The target was a DUF2835 family protein from Oceanospirillales.

Target sequence: MEDRSNSIIVDILISAEDYLQHYQGSVSQVSALARDGRRVRFPSRILQPFVSKEGIHGTFAIQFDEHHKFAGIEKIS

Starting antibody Fv, with heavy (HC) and light (LC) chains each numbered sequentially: VH: EVHLQQSGPELVKPGASVKMSCKTSGYTFYGGTIHWMKQSHGKSLEWIGGIHLNVGITTYNQKFKVRATLTVGRSSSTAYMDLRSLTSEDSAVYYCVRIYIGPDGIYSVWGAGTTVTVSS VL: DIVLTQSPGSLTVSLGQRATISCRASESVSMLGIEKLHWYQQKPGQSPKLLIYRASNLQFGIPARFNGSGSGTDFALTINPVEADDVATYFCQQSLQTPPTFGGGTKLEIK

Co-folded model of the target and the binder:
């Protein structure tokens, strides 16, 4: 199997308090350090599906298309 | 574009097992999670569980955990569901589903379904 | 498990009229201001299709005549105007709690 994905793996830890204070806005951004050392930025609204009582906590795969634009996100764990 | 190809219909007797497949193809988003849904004729959907194609982490609806096993063939990008000890109540269409978050919202891709008929 | 109760079970309307389908959750499906309630359409013989996600967000490719509203425990799907292509069964689904659960469905017919 070839590992040809344009995926970046990030670990995100945002407390419920931080989310309420900083990330509810439609224009709010998240900056995350990927496991490969790259820094990625994306709108915080993309994380809304993953909000829990503890905020947002997990490991995520962020996909980019062939033009290096955001194509998707999924929680791995 | 992601496509999900499900295995063909199954006609089995009570007490038997069935193993169905869901092959992903097209533009692949980092393996992704395949969810399995049961829909009895004329009824709503029930979530059985999900499995991540690359990592293999599984999550089960407790209702199905004893009789359902989800596995992956990572090299073939195929998810499998094995249902055991079938009864007439297991007669249903079983869907595999890929859900992920894209730039324009949620992407929801459904297979065509595998019909299982349990008949004596 | 969170139980979703849809009403009505079936609905018959004329072309061009408004159809409203209700979904009530046994407990709130809101988390930190995010409504974890979604709507699916299933035409006869077809797989379900996502229409509305997180209560009110229209899925890509879905006509603007579909509208979702509500919060907490009470949600609605409105189709206005109803067209012939809308003959289907509609389901609400919650994603707040595992297992995700579906409403019993509402069958829409055109008279």

All structures and binding outcomes here came from computation, and none were measured.

## Mutant 1: HC F29L, G32R and T33M

In the starting design's HC CDR1, F29 lay against target Q63 and G72, G32 grazed target E74, and T33 hydrogen-bonded to E74. Together the swaps were predicted to be advantageous and were carried forward.

The binder settled differently. HC L29 made a backbone hydrogen bond to target S5, R32 formed a salt bridge with target D3, and M33 rested on target E74 and I76. Both R32 and M33 made backbone hydrogen bonds to E74. These gains probably outweighed a lost salt bridge between HC R98 and E74, although this mutant could not apportion the credit.

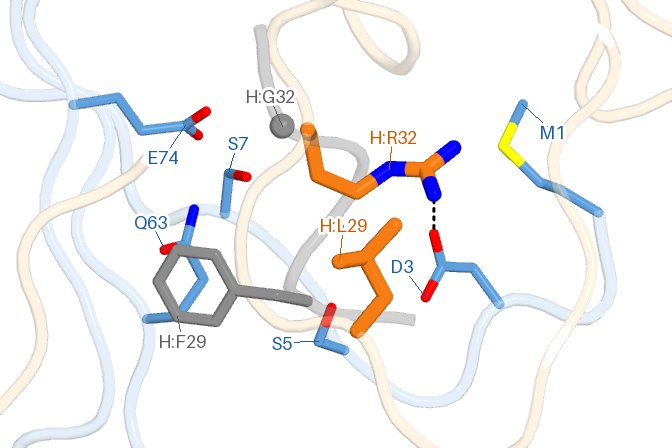
HC F29L and G32R near target D3, S5, Q63 and E74, with the old binder laid onto the new pose (old side chains gray, new ones orange, target residues blue). Dashes in these pictures mark polar contacts in a single prediction; a bond that most other predictions lack is treated as absent in the text.

## Mutant 2: HC G31D, H52E and V55P

HC G31 lightly touched target Q63 and E74. In CDR2, HC H52 hydrogen-bonded to target S7 and contacted I76, while HC V55 lay against target I9. Predicted affinity was far lower than for the best design so far.

No reliable binding arrangement emerged. Added acids near target E74 may have been repelled, or proline may have distorted the loop.

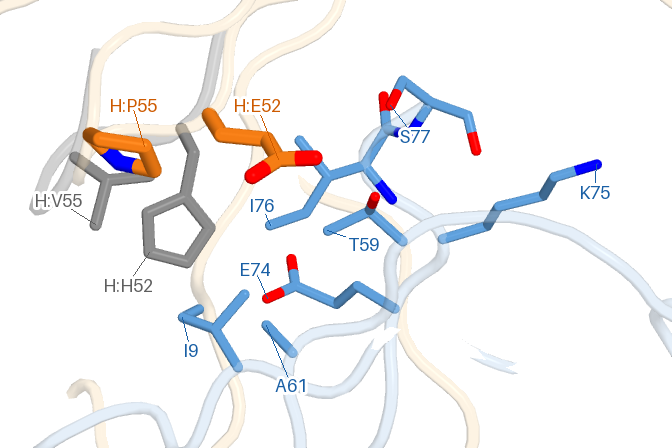
HC H52E and V55P laid onto the earlier pose, near target I9, E74 and I76.

## Mutant 3: HC I101K

HC I101, in CDR3, nestled against target P49, F50 and I73 and shared a backbone hydrogen bond with I73. The swap was predicted to be severely damaging.

Lysine held no lasting contact, and HC P103 lost touch with target F70. A charged side chain probably could not settle into this hydrophobic patch.

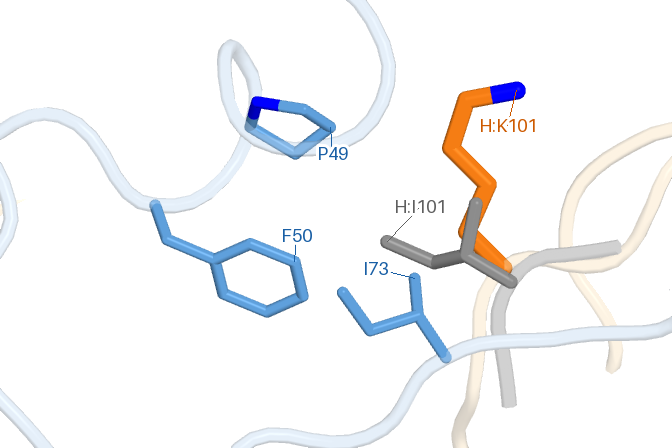
HC I101K with target P49, F50 and I73.

## Mutant 4: HC M33Y and P103W, LC K36W

HC M33 contacted target E74 and I76, HC P103 lay against target F70 and A71, and LC K36 hydrogen-bonded to the target backbone at P49 and V51. This mutant was expected to be a much weaker binder.

It could not be placed on the target with confidence. The large aromatic rings may have crowded the interface, and tryptophan would struggle to reproduce lysine's hydrogen bonds.

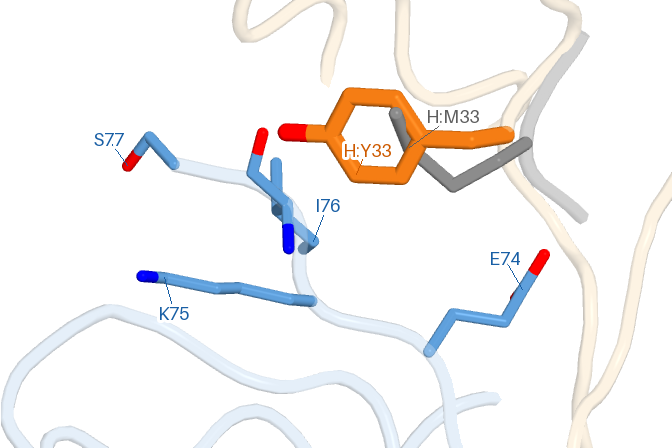
HC M33Y laid onto the earlier pose, beside target E74, K75 and I76.

## Mutant 5: HC H52K

HC H52 linked to target S7 by a hydrogen bond and leaned on I76. With lysine there, predicted affinity was lower.

The binder moved, leaving K52 only brushing target K75, and HC M33 lost its hold on target E74. Histidine's compact polar ring probably suited the site better than a long chain carrying the same charge as K75.

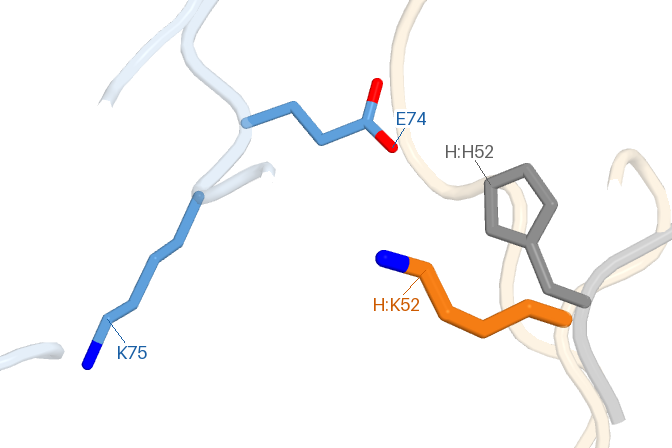
HC H52K near target E74 and K75, with the old binder laid onto the new pose.

## Mutant 6: LC L32K

LC L32, in CDR1, sat against target Y19, L20 and V51. Predicted affinity fell sharply with the swap.

The modelled complex had no dependable arrangement. This surface is largely nonpolar, so covering it with lysine would probably strip water from the charge without supplying a partner.

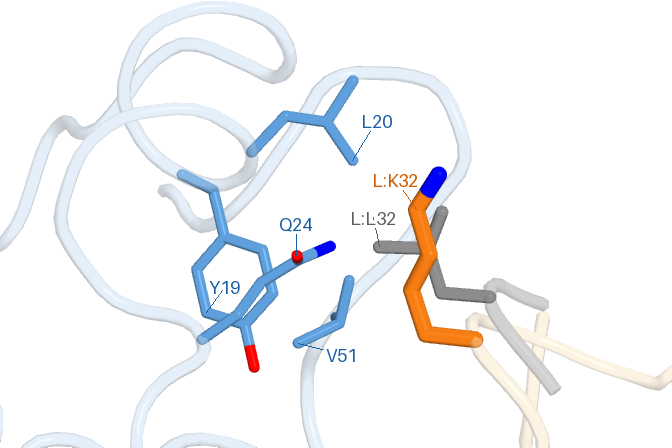
LC L32K with target Y19, L20, Q24 and V51.

## Mutant 7: HC R32E and Y100R, LC I34H

HC R32 paired with target D3 and bonded to E74 through the backbone. HC Y100 covered target G72 and E74, and LC I34 touched target Q48. The combination was predicted to be highly damaging.

No credible pose was found. Reversing the charge beside target D3 plausibly turned attraction into repulsion, but the other swaps could also have contributed.

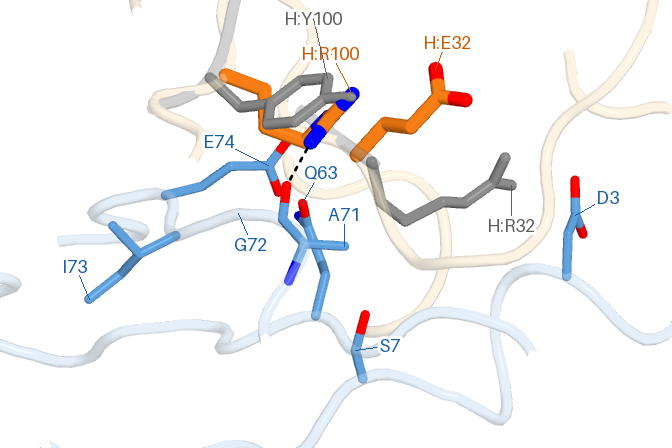
HC Y100R and R32E with target D3, G72 and E74.

## Mutant 8: LC L96E

LC L96, in CDR3, had no persistent contact with the target. The glutamate mutant was expected to be a stronger binder and became the best design so far.

LC E96 reached target S52 and hydrogen-bonded to the backbone of K53. A polar group probably made better use of this loop than leucine had, and the nearby lysine's positive charge may have helped.

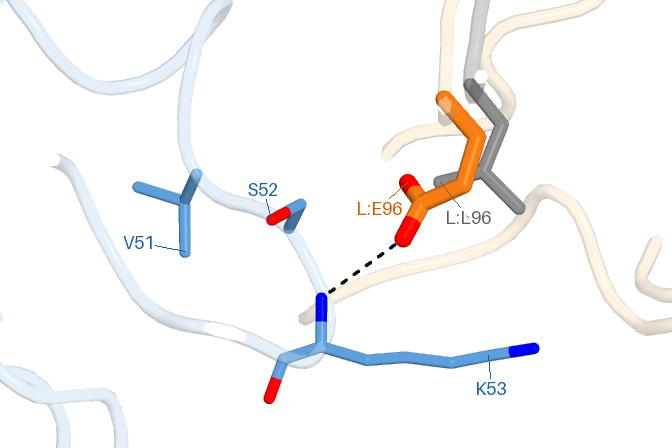
LC L96E with target V51, S52 and K53.

## Mutant 9: HC Y107F

HC Y107, in CDR3, did not consistently touch the target. Removing its hydroxyl was predicted to be damaging.

Phenylalanine also stayed clear of the target, so the contacts did not explain the result. The hydroxyl may have supported the antibody's own loop structure.

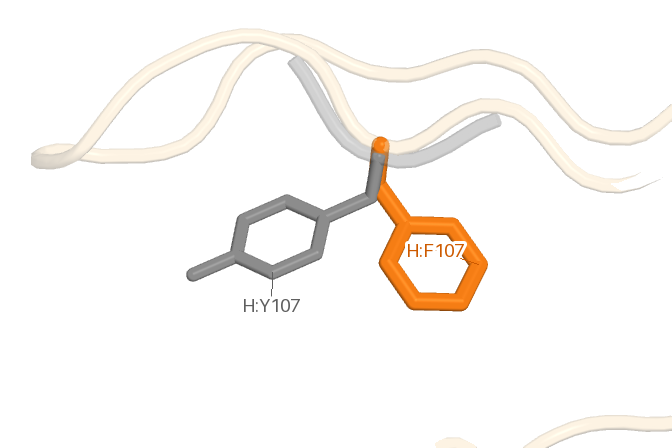
HC Y107F, with no target residue close enough to be drawn.

## Mutant 10: HC Y30S and P103I, LC M31W

HC Y30 lay across target Q63, D65 and A71, HC P103 met target F70 and A71, and LC M31 rested along target V51, S52 and K53. Predicted affinity was lower after these swaps.

LC W31 kept methionine's partners and added target A16 and L20. However, HC S30 disengaged and HC I103 only skimmed target F50. The heavy-chain losses may have outweighed the tryptophan's wider reach.

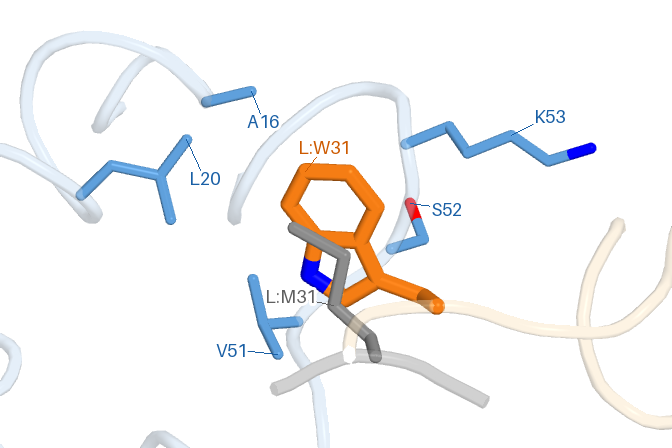
LC M31W with target A16, L20, V51, S52 and K53.

## Mutant 11: HC T59H

HC T59, in CDR2, rested against S77, the target's terminal residue. Histidine was expected to give a weaker binder.

It made only glancing contact with target I76 and S77. The ring probably fitted this edge less closely than the small threonine.

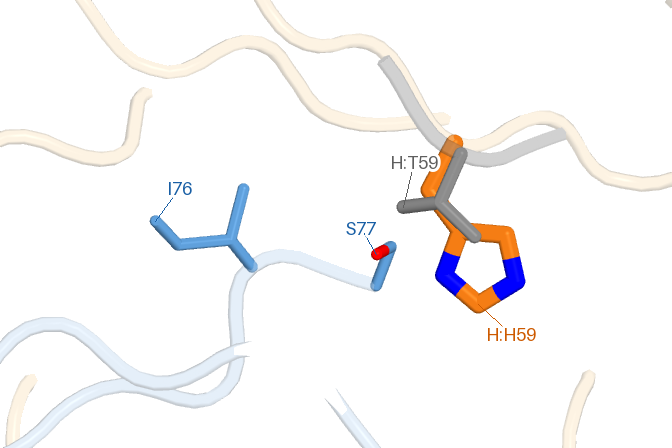
HC T59H with target I76 and S77.

## Mutant 12: HC T59V and P103I, LC M31L

HC T59 touched target S77, HC P103 touched target F70 and A71, and LC M31 lined target V51 to K53. The set was predicted to be damaging.

HC V59 and LC L31 kept their predecessors' partners, but HC I103 moved to target R45 and P49. HC I101 lost P49, and the salt bridge from HC R32 to target D3 disappeared. Replacing proline may have rearranged HC CDR3, though that swap was not isolated.

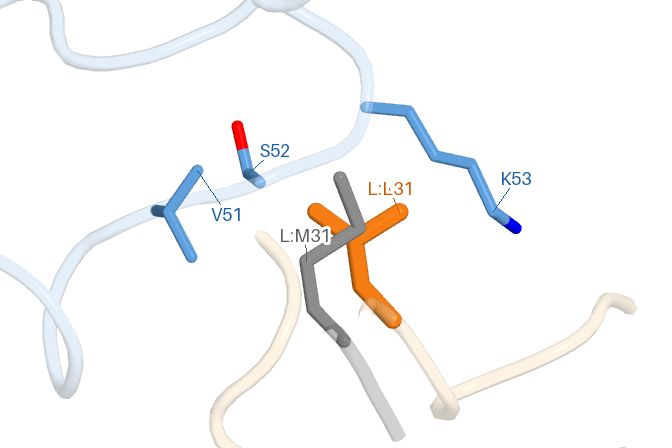
LC M31L with target V51, S52 and K53.

## Mutant 13: HC Y100A

The ring of HC Y100 lay over target G72 and E74. Trimming it to alanine lowered predicted affinity.

Alanine scarcely reached target I73 and E74, and HC G31 lost its backbone hydrogen bond to target Q63. Glycine leaves the target strand exposed, and a broad ring probably covered it in a way that a methyl group could not.

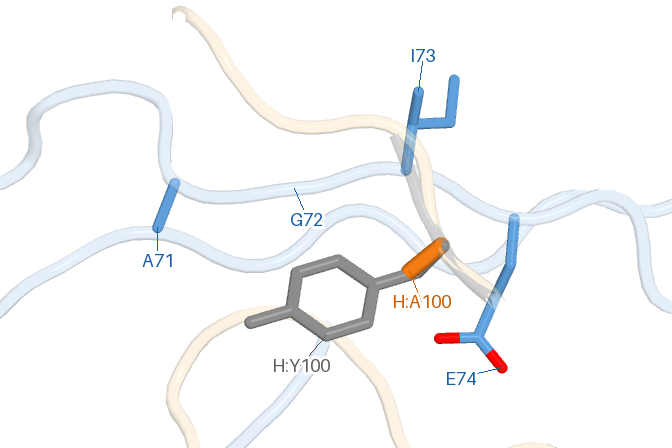
HC Y100A with target A71, G72, I73 and E74.

## Mutant 14: HC M33Y

HC M33 lay on target E74 and I76, with a backbone hydrogen bond to E74. Made alone, this swap from mutant 4 was expected to yield a weaker binder.

Tyrosine preserved those interactions, but HC R32 lost its salt bridge to target D3 and HC T59 left target S77. The rigid ring may have displaced neighbors that flexible methionine accommodated.

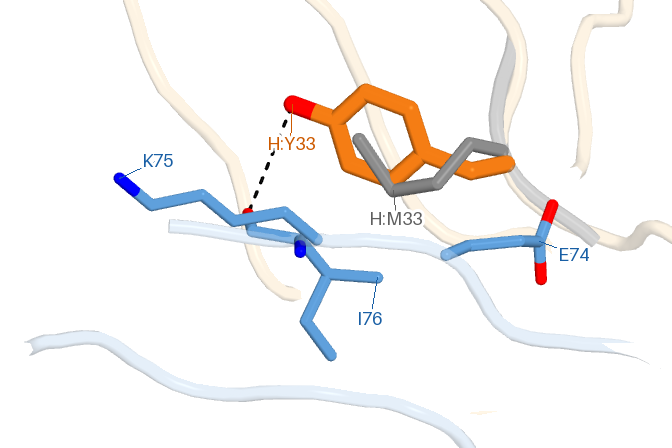
HC M33Y with target E74, K75 and I76.

## Mutant 15: HC I57L and P103E, LC R54M

HC I57 leaned on target I76, HC P103 sat against target F70 and A71, and LC R54 just reached target P49. For this mutant, predicted affinity was lower.

HC L57 retained I76 and LC M54 settled onto P49, but HC E103 largely withdrew from F70 and A71. HC Y100 also lost target G72. A charge in place of proline on a nonpolar surface was a plausible, though unisolated, cause.

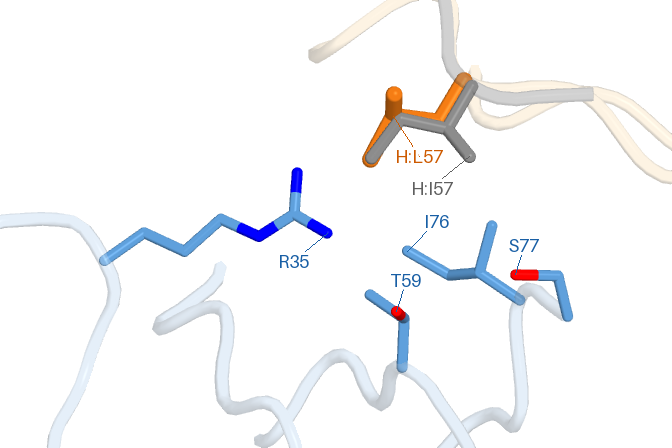
HC I57L with target R35, T59, I76 and S77.

## Mutant 16: LC M31F

LC M31 ran along target V51, S52 and K53. Phenylalanine was predicted to be advantageous and was kept in the best design so far.

The partners were unchanged, so the contacts alone did not explain the gain. A flat, rigid ring may have fitted the loop more snugly. Tryptophan and leucine had appeared here only alongside other swaps, leaving their own effects unknown.

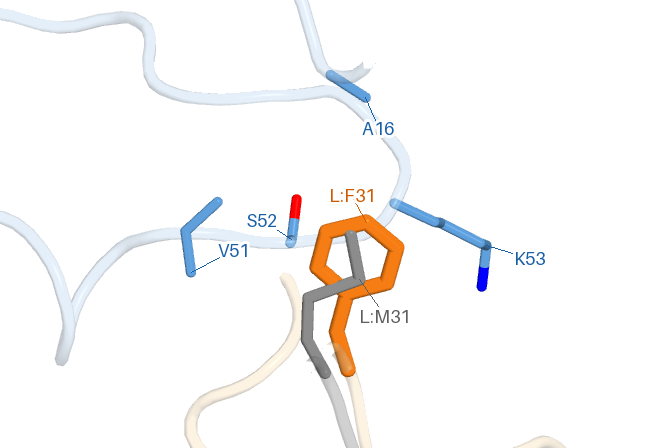
LC M31F with target A16, V51, S52 and K53.

## Mutant 17: HC I99R

HC I99, in CDR3, made only marginal contact with target E74. The arginine mutant was expected to be a far weaker binder.

Arginine brushed target F50, E74 and K75 without forming a salt bridge. The binder repositioned, HC Y30 and G31 lost target Q63, and HC Y100 lost target G72. The long, charged side chain probably disturbed the fit of neighboring loops.

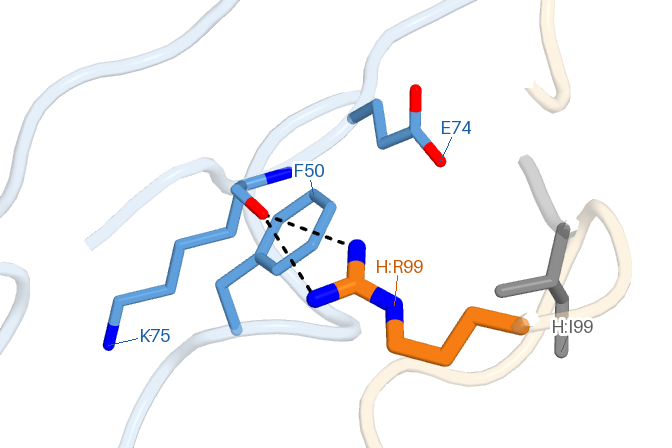
HC I99R with target F50, E74 and K75.

## Mutant 18: HC R32G

HC R32 formed a salt bridge with target D3, a hydrogen bond to S5 and a backbone hydrogen bond to E74. Restoring the starting glycine was predicted to be damaging.

Glycine kept only faint contact with E74, and HC G31 lost its bond to target Q63. The salt bridge between HC R98 and E74 returned but apparently did not compensate. This reversal suggested that arginine had contributed to the gain in mutant 1.

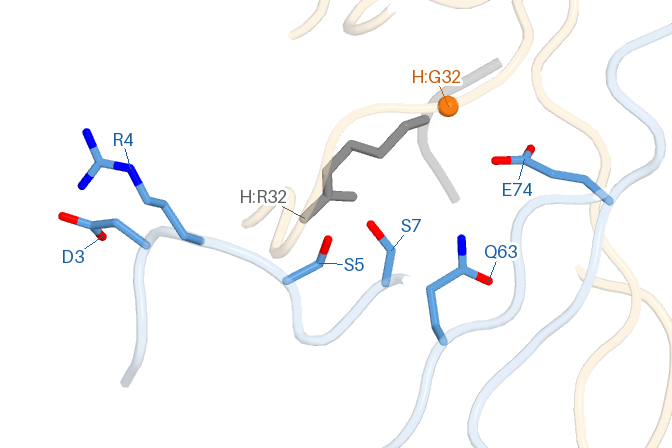
HC R32G with target D3, S5, Q63 and E74.

## Final design

The overall best was mutant 16, carrying HC F29L, G32R and T33M with LC M31F and L96E. Its predicted affinity was far higher than the starting design's, and its interface was modelled with moderate confidence.

Final sequence: VH: EVHLQQSGPELVKPGASVKMSCKTSGYTLYGRMIHWMKQSHGKSLEWIGGIHLNVGITTYNQKFKVRATLTVGRSSSTAYMDLRSLTSEDSAVYYCVRIYIGPDGIYSVWGAGTTVTVSS VL: DIVLTQSPGSLTVSLGQRATISCRASESVSFLGIEKLHWYQQKPGQSPKLLIYRASNLQFGIPARFNGSGSGTDFALTINPVEADDVATYFCQQSEQTPPTFGGGTKLEIK

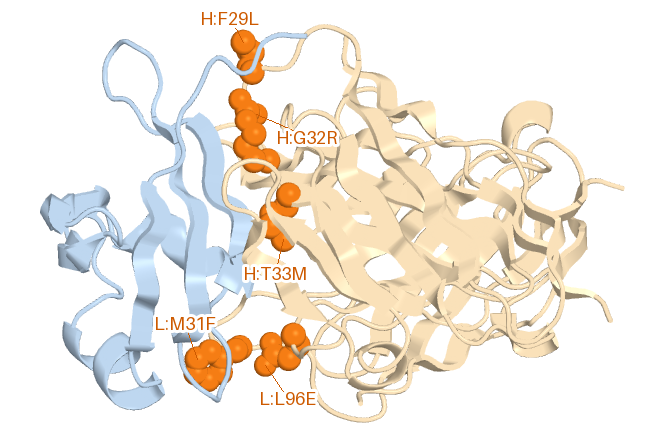
The whole final complex, with the target pale blue, the binder pale orange and side chains that differ from the start as orange spheres.

## What the predictions favored

The predictions favored nonpolar side chains on the target's hydrophobic patches: HC I101 against P49, F50 and I73, and LC L32 against Y19, L20 and V51. Lysine at either position was predicted to be severely damaging, as was arginine at HC 99.

Along the target's terminal strand, the preferred residues were an aromatic HC Y100 over G72 and E74, a flexible HC M33 on E74 and I76, and a small HC T59 at S77. Polar sites called for matched partners, with HC R32 at target D3 and S5, and HC H52 at S7. The target's V51 to K53 segment was best served by an aromatic LC F31 and an acidic LC E96.

The predictions argued against shrinking HC R32 or Y100, enlarging HC M33 or T59, placing lysine at HC 52, and removing the hydroxyl of HC Y107. They also leaned toward keeping HC P103 against target F70 and A71, although it was only ever replaced in combination with other swaps.